# Nanobody variants against an Algoriphagus helix-turn-helix protein

Target, a helix-turn-helix protein from Algoriphagus: MNHFILTESKRIEEIQTKLVQIESILLQTKTGLPNLLRTSEIKKILKIKDSTLATLRSNGTLPFVKIAGTIYYREEDIQNLIEKNYSGNDN

Starting nanobody (both chains numbered sequentially): DVQLVESGGGLVQPGGSLRLSCAYSGSISSIANMDWYRQAPGKERELVAGILVPKSGGADSTNYADSVKGRFTISRDSAKNTVYLQMNSLKPEDTAVYYCNAVTLSRGRVTDYWGQGTQVTVSS

Here is the predicted structure of the unmutated complex.
Amino acid sequence: MNHFILTESKRIEEIQTKLVQIESILLQTKTGLPNLLRTSEIKKILKIKDSTLATLRSNGTLPFVKIAGTIYYREEDIQNLIEKNYSGNDN
Amino acid sequence: DVQLVESGGGLVQPGGSLRLSCAYSGSISSIANMDWYRQAPGKERELVAGILVPKSGGADSTNYADSVKGRFTISRDSAKNTVYLQMNSLKPEDTAVYYCNAVTLSRGRVTDYWGQGTQVTVSS
Repeated sequence: MNHFILTESKRIEEIQTKLVQIESILLQTKTGLPNLLRTSEIKKILKIKDSTLATLRSNGTLPFVKIAGTIYYREEDIQNLIEKNYSGNDN
Repeated sequence: DVQLVESGGGLVQPGGSLRLSCAYSGSISSIANMDWYRQAPGKERELVAGILVPKSGGADSTNYADSVKGRFTISRDSAKNTVYLQMNSLKPEDTAVYYCNAVTLSRGRVTDYWGQGTQVTVSS
């Protein structure tokens, strides 16, 4: 069994995967793409129900980006919502 | 990192009052939200009250669980870096360990920090 050869091949593959991930992060930084948050992170901050969040999306109060079926929010837009003294009345 | 220290818990009779304090320190400029949670024995931790903290220094926004509305008041003294929970008209079902929580938002990262908790016991 070529255990050492198989182990080295796996390590090289892991390094290549991490390099692709690092490149993707650096590209996002260079393009000036905004810092994006997911629904779970938003709910930690705002402490609102899913129905309230959906209302904020549908009425345009909270902008969002949908990528491959997943909803993301820009950090800037969350900070702006906090600055406007948002109250989640359905809490 | 954010450090949180709760105090003010204790034993109180039904109908009584307590005021909990949560002193916060460290990298506090990124704090976007501060909350009180509680956990009774054998139950899941539940949100009690929270404060949204605007970066501009404008007015805080508060929210409450239905079970404590009208009885509990959350407030923040930014000069003392302390969040308070005033608990009035206490009931046996308010018995729990109360935890302070802070949520930071900076550079696309959301991190939460927890205190050690303070015991509140409402009993005859």

All structures and binding outcomes described here were computed, not measured.

## Tyrosine in place of Lys55, isoleucine in place of Val103

The short version for this pair: much worse predicted binding. In the starting binder, Lys55 in CDR2 lay against target Gln79 and made a backbone hydrogen bond to Glu83, while Val103 in CDR3 rested on target Lys44 and Ile45. The variant had no reliable pose, and neither replacement could be singled out.

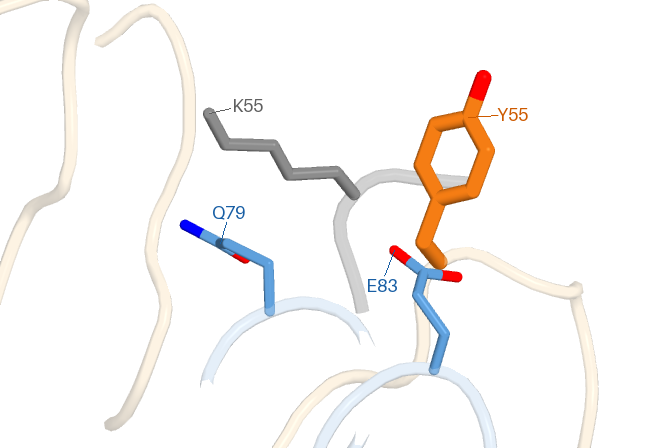
Tyrosine in place of Lys55, overlaid on the earlier pose near Gln79 and Glu83, with the old side chain gray, the new one orange and target residues blue. The close-ups each come from a single predicted structure, whose polar contacts are dashed; some don't hold up in repeat predictions, and the text doesn't count them.

## Glutamine in place of both Asn101 and Val103

Modelling showed a large loss relative to the best design so far. Asn101 in CDR3 had only grazed target Lys47. A polar amide may suit target Ile45 less than valine did, but the two replacements were not separated and no dependable complex emerged.

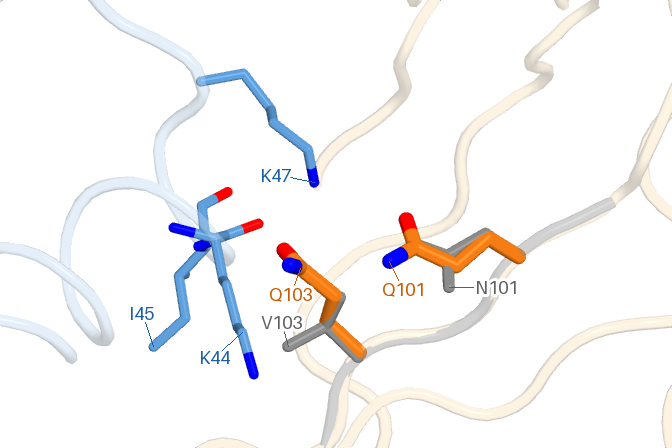
Glutamines in place of Asn101 and Val103, overlaid near target Lys44, Ile45 and Lys47.

## Histidine in place of Leu105

With histidine included, the binder was expected to fall far short of the best design so far. Leu105 in CDR3 had nestled among target Leu37, Ile45, Glu75, Ile78 and Gln79. The variant could not be placed with confidence, and a rigid, polar ring probably fitted this largely hydrophobic patch poorly.

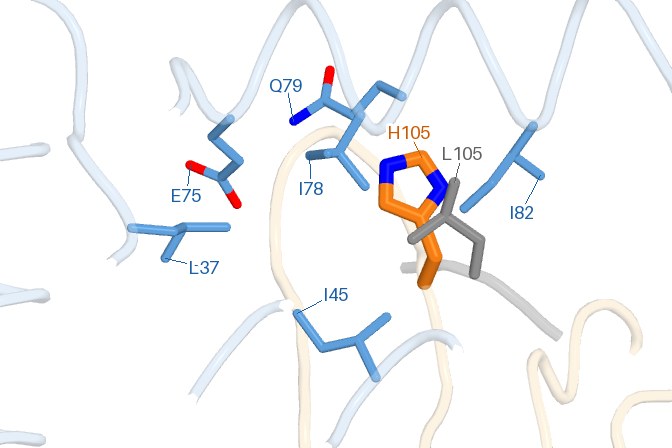
Histidine in place of Leu105, among target Leu37, Ile45 and Ile78.

## Tyrosine in place of Leu52

With this replacement, predicted affinity fell sharply. Leu52 in CDR2 had made hydrophobic contact with target Ile45 and Leu46. Tyrosine gave no trustworthy pose, perhaps because its ring and hydroxyl needed more room.

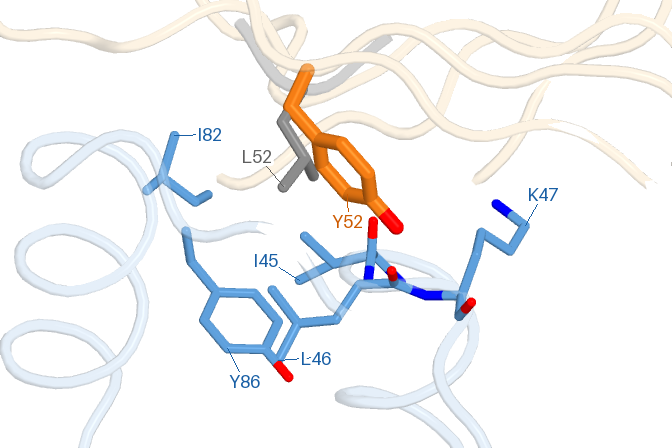
Tyrosine in place of Leu52, overlaid near target Ile45 and Leu46.

## Methionine in place of Leu105

In silico, methionine raised affinity, and this variant became the best design so far. It met the same target residues as leucine, although binder Pro54 lost contact with target Ile82. The contacts alone did not explain the gain. A flexible, nonpolar chain may have settled into the patch better than branched leucine or polar histidine.

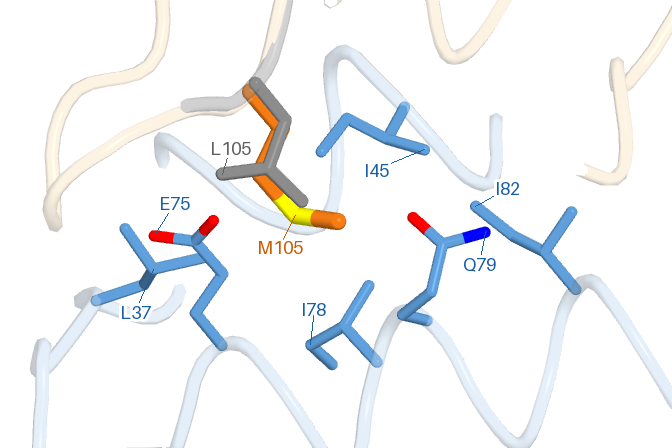
Methionine in place of Leu105, among target Leu37, Ile45, Glu75, Ile78 and Gln79.

## Arginine in place of Lys55

Arginine neither helped nor hurt predicted binding, so Lys55 stayed. It preserved the packing against target Gln79 and the backbone bond to Glu83, and added a hydrogen bond to Gln79. That extra bond may have been worth little where water could compete for it.

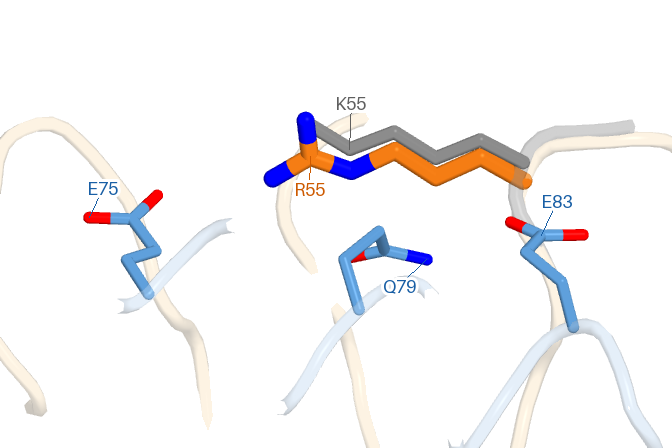
Arginine in place of Lys55, beside target Gln79 and Glu83.

## Tyrosine in place of Val103

This variant was predicted to bind much more weakly than the best design so far. Valine's fit against target Lys44 and Ile45 gave way to an uncertain pose. This time position 103 changed alone, suggesting that it had little space for an aromatic ring.

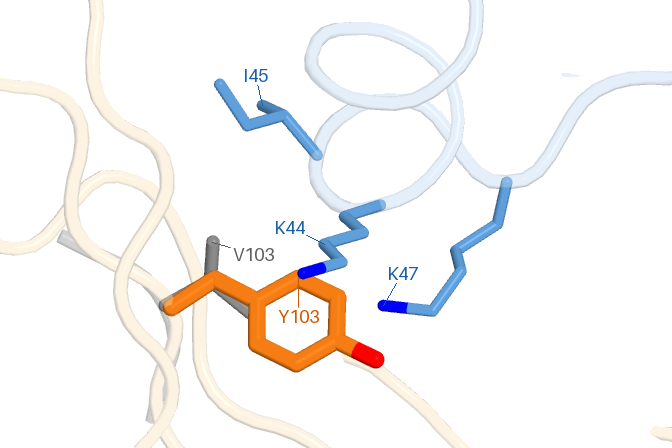
Tyrosine in place of Val103, overlaid near target Lys44 and Ile45.

## Lysine in place of Asn33, aspartate in place of Ser56

Computed binding showed a large loss, with no credible pose. Asn33 in CDR1 had touched target Ile45 and hydrogen-bonded to its backbone. Ser56 in CDR2 had bonded to target Glu83 through both backbone and side chain. Repulsion of lysine by target Lys47, or of aspartate by Glu83, was plausible, but neither was tested alone.

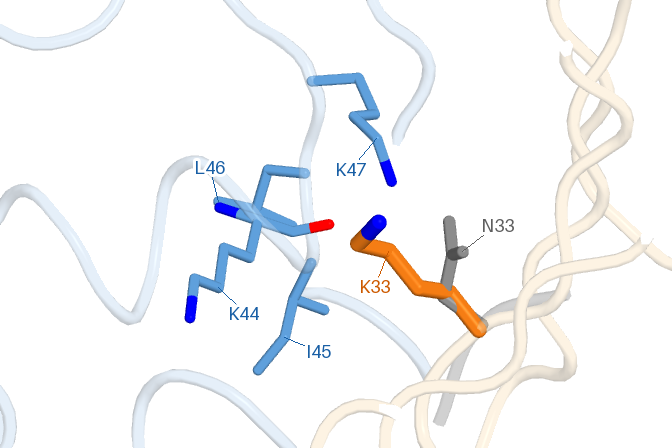
Lysine in place of Asn33, overlaid near target Ile45 and Lys47.

## Serine in place of Asn33, glutamate in place of Arg107

With both included, the binder was predicted to outbind the best design so far, and both were carried forward. Ser33 still touched target Ile45 but lacked asparagine's hydrogen bond to its backbone. Glu107 in CDR3 kept the bond to target Glu75, which came from the binder's main chain and so could survive a charge reversal. Binder Pro54 regained target Ile82. The gain could not be assigned to either replacement.

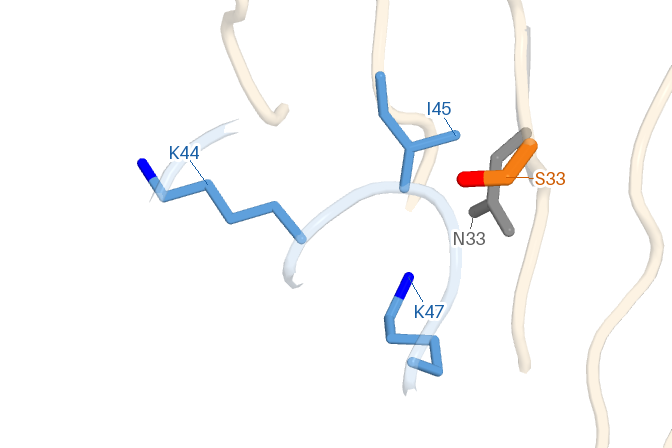
Serine in place of Asn33, beside target Lys44, Ile45 and Lys47.

## Threonine in place of Ser56

Predicted affinity stayed about where it was, and serine was retained. Threonine, which also carries a hydroxyl, kept the hydrogen bonding to target Glu83 and added packing against it. Meanwhile binder Pro54 slipped off target Ile82.

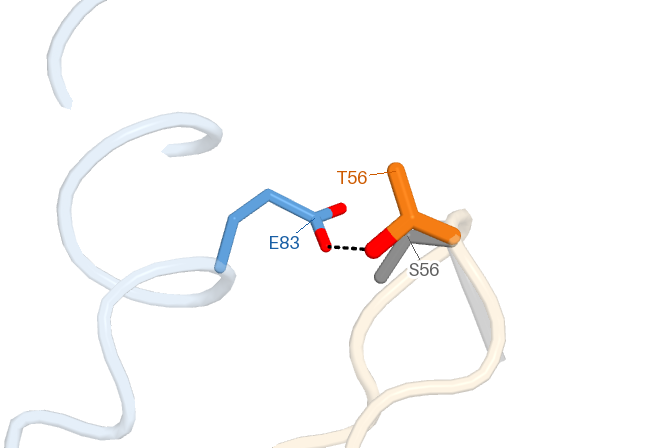
Threonine in place of Ser56, beside target Glu83.

## Aspartate in place of Ala32

In silico, aspartate lowered affinity greatly. Ala32 in CDR1 had rested against target Ile45, whereas the variant had no convincing pose. Pressing a carboxylate against that hydrophobic side chain would probably have cost it water without offering a partner.

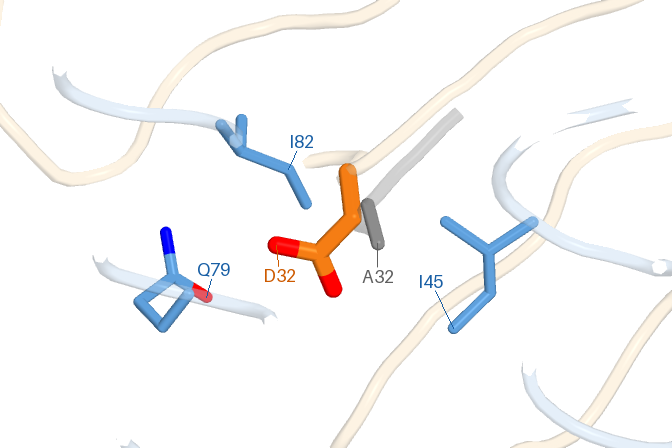
Aspartate in place of Ala32, overlaid near target Ile45, Gln79 and Ile82.

## Leucine in place of both Pro54 and Met105

This pair hurt predicted binding badly. Leu54 in CDR2 touched target Ile82 and Glu83, as proline had. Leu105 fell short of target Ile78, and binder Ser33 lost target Ile45. Undoing the earlier methionine gain and losing proline's rigidity could both have contributed.

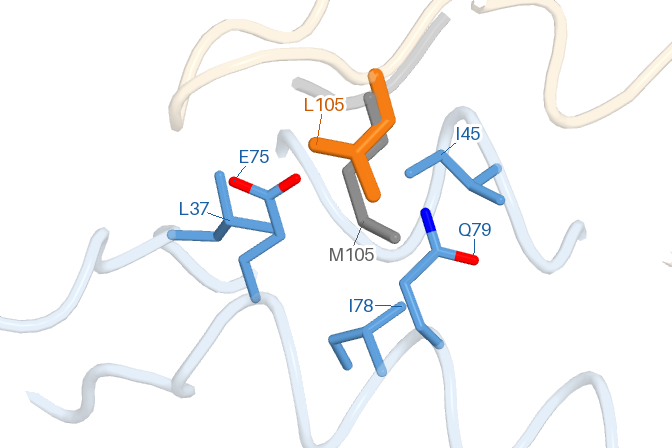
Leucine in place of Met105, near target Leu37, Ile45 and Ile78.

## Threonine in place of Lys55, tryptophan in place of Val110

In short, binding was expected to be far worse. Val110 in CDR3 had fitted against target Leu37, Glu41, Lys44 and Ile45, where tryptophan may have been too bulky. Threonine also removed the long chain that lay along target Gln79. The pose was unreliable, and the cause remained open.

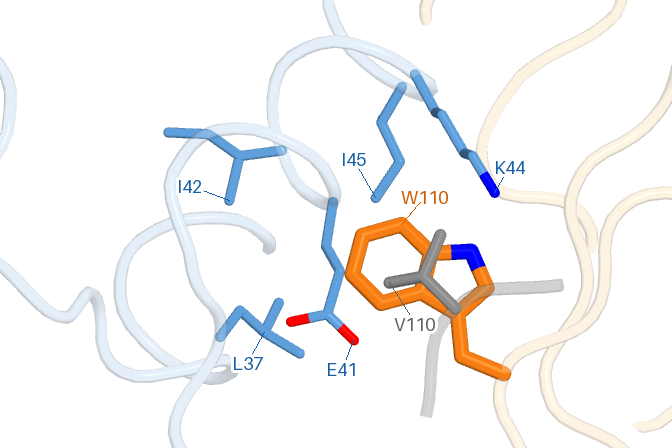
Tryptophan in place of Val110, overlaid near target Leu37, Glu41, Lys44 and Ile45.

## Serine in place of Ala32

The modelled result was a loss relative to the best design so far, though milder than with aspartate. Where alanine had packed against target Ile45, serine only brushed Ile45, Gln79 and Ile82. Even a small polar group seemed unwelcome there.

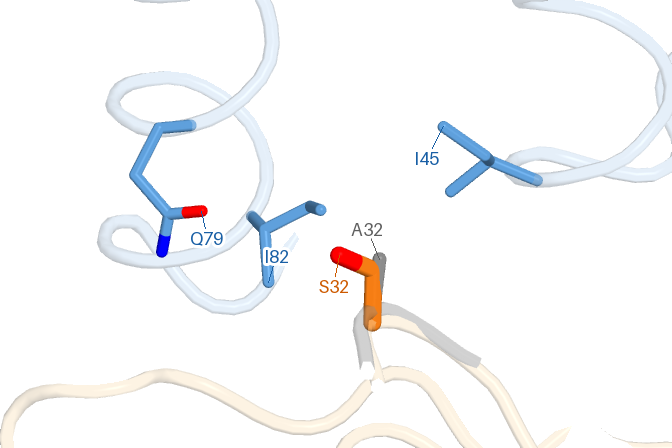
Serine in place of Ala32, near target Ile45, Gln79 and Ile82.

## Isoleucine in place of Gly108

With isoleucine included, the binder was expected to trail the best design so far by a wide margin. Gly108 in CDR3 had made a backbone hydrogen bond to target Glu75. Isoleucine lost it and lay against target Ile25, outside the usual site. The loop may have needed a backbone shape that glycine adopts more easily.

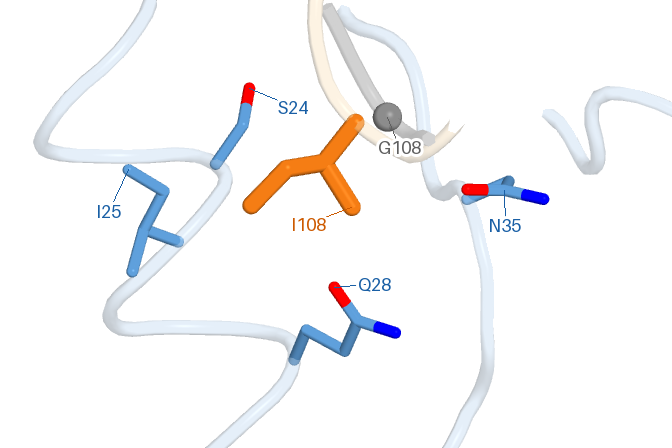
Isoleucine in place of Gly108 near target Ile25, with the old binder overlaid on the new pose.

## Leucine in place of Ala32

Computed affinity dropped steeply. Leucine reached target Ile82 as well as Ile45, but binder Ser33 lost Ile45, and binder Met105 lost target Ile45 and Ile78. The larger side chain apparently wedged its neighbours away. Together with aspartate and serine, this suggested that position 32 needed to be both small and nonpolar.

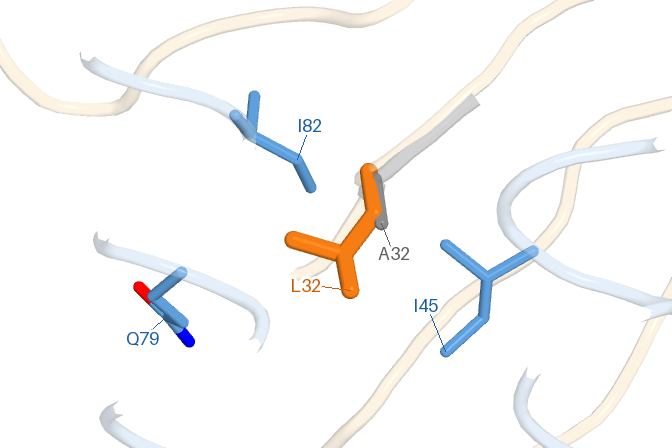
Leucine in place of Ala32, near target Ile45 and Ile82.

## Glycine in place of Asp35

In silico, glycine raised affinity, giving a new best design so far. Asp35 in CDR1 had formed a salt bridge with target Lys47, which glycine hardly touched. Instead, binder Asn101 and framework Tyr37 hydrogen-bonded to Lys47, and framework Asn63 bonded to its backbone. Tyr37 no longer packed on that lysine, and binder Ala32 and Ser33 stopped packing on target Ile45. Removing aspartate may have let Lys47 settle among neutral partners that more than repaid the lost salt bridge.

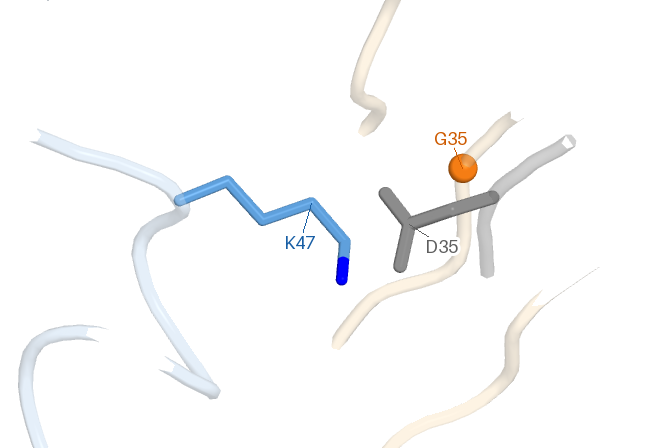
Glycine in place of Asp35, beside target Lys47.

## Aspartate in place of Glu107

Aspartate made no real difference to predicted binding, and glutamate stayed. By this stage Glu107 only skimmed target Asn35 and Glu75, and aspartate did the same. Shortening so peripheral a side chain probably changed little.

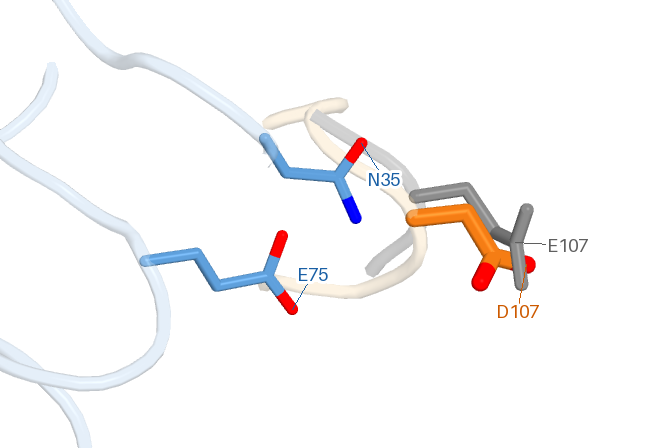
Aspartate in place of Glu107, near target Asn35 and Glu75.

## Glutamine in place of Ser56

The short version: no predicted change, so serine remained. Glutamine gave up the side-chain hydrogen bond to target Glu83 but packed against it and kept the backbone bond. Serine, threonine and glutamine all shared that backbone bond, which may have mattered more than the side chain.

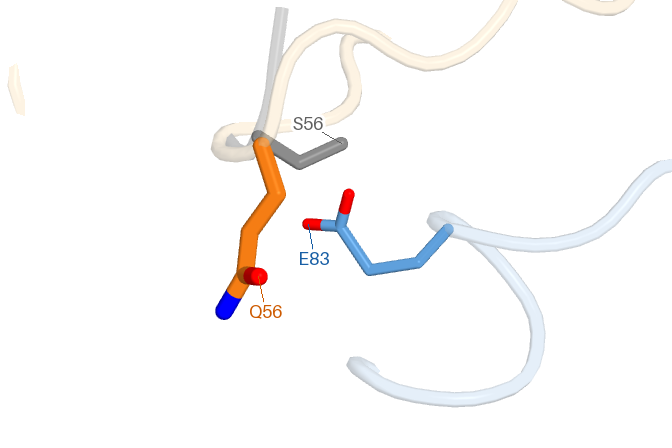
Glutamine in place of Ser56, beside target Glu83.

## The final design and what the target wants

The best design overall carried serine in place of Asn33, glycine in place of Asp35, methionine in place of Leu105 and glutamate in place of Arg107. It was predicted to bind far better than the start, with a confidently modelled interface.

Final sequence: DVQLVESGGGLVQPGGSLRLSCAYSGSISSIASMGWYRQAPGKERELVAGILVPKSGGADSTNYADSVKGRFTISRDSAKNTVYLQMNSLKPEDTAVYYCNAVTMSEGRVTDYWGQGTQVTVSS

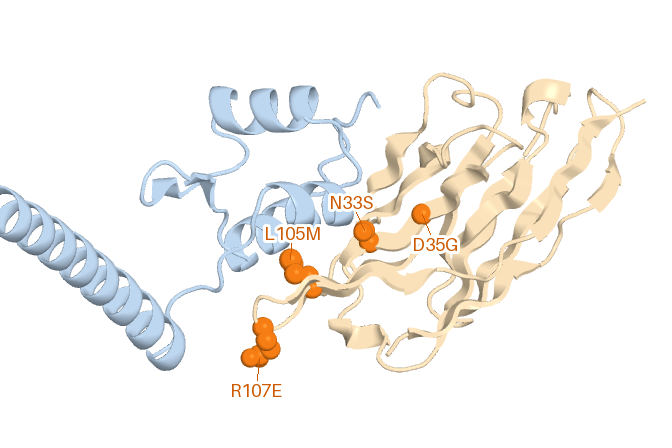
The final complex, with the target pale blue, the binder pale orange and side chains that differ from the start as orange spheres.

The predictions favored closely fitting, nonpolar side chains over the target's Leu37, Ile45, Leu46, Ile78 and Ile82. The binder supplied Leu52, Pro54, Val103, Val110 and the flexible Met105, with small Ala32 alongside. Target Lys47 was best served by neutral hydrogen-bonding partners, binder Tyr37, Asn63 and Asn101, with glycine leaving room at 35.

The favored design also relied on backbone bonds, from binder Lys55 and Ser56 to target Glu83 and from Gly108 to target Glu75. Binder Ser33 bonded to the backbone of target Ile45, and framework Ser61 to that of target Asn85 and Tyr86. There was some freedom: binder position 55 accepted lysine or arginine, 56 took serine, threonine or glutamine, and 107 took either acid.

The predictions argued against tyrosine at binder positions 52 and 103, histidine at 105, isoleucine at 108, and polarity or bulk at 32. Extra contacts were not enough in themselves, especially when they came at the expense of packing around target Ile45.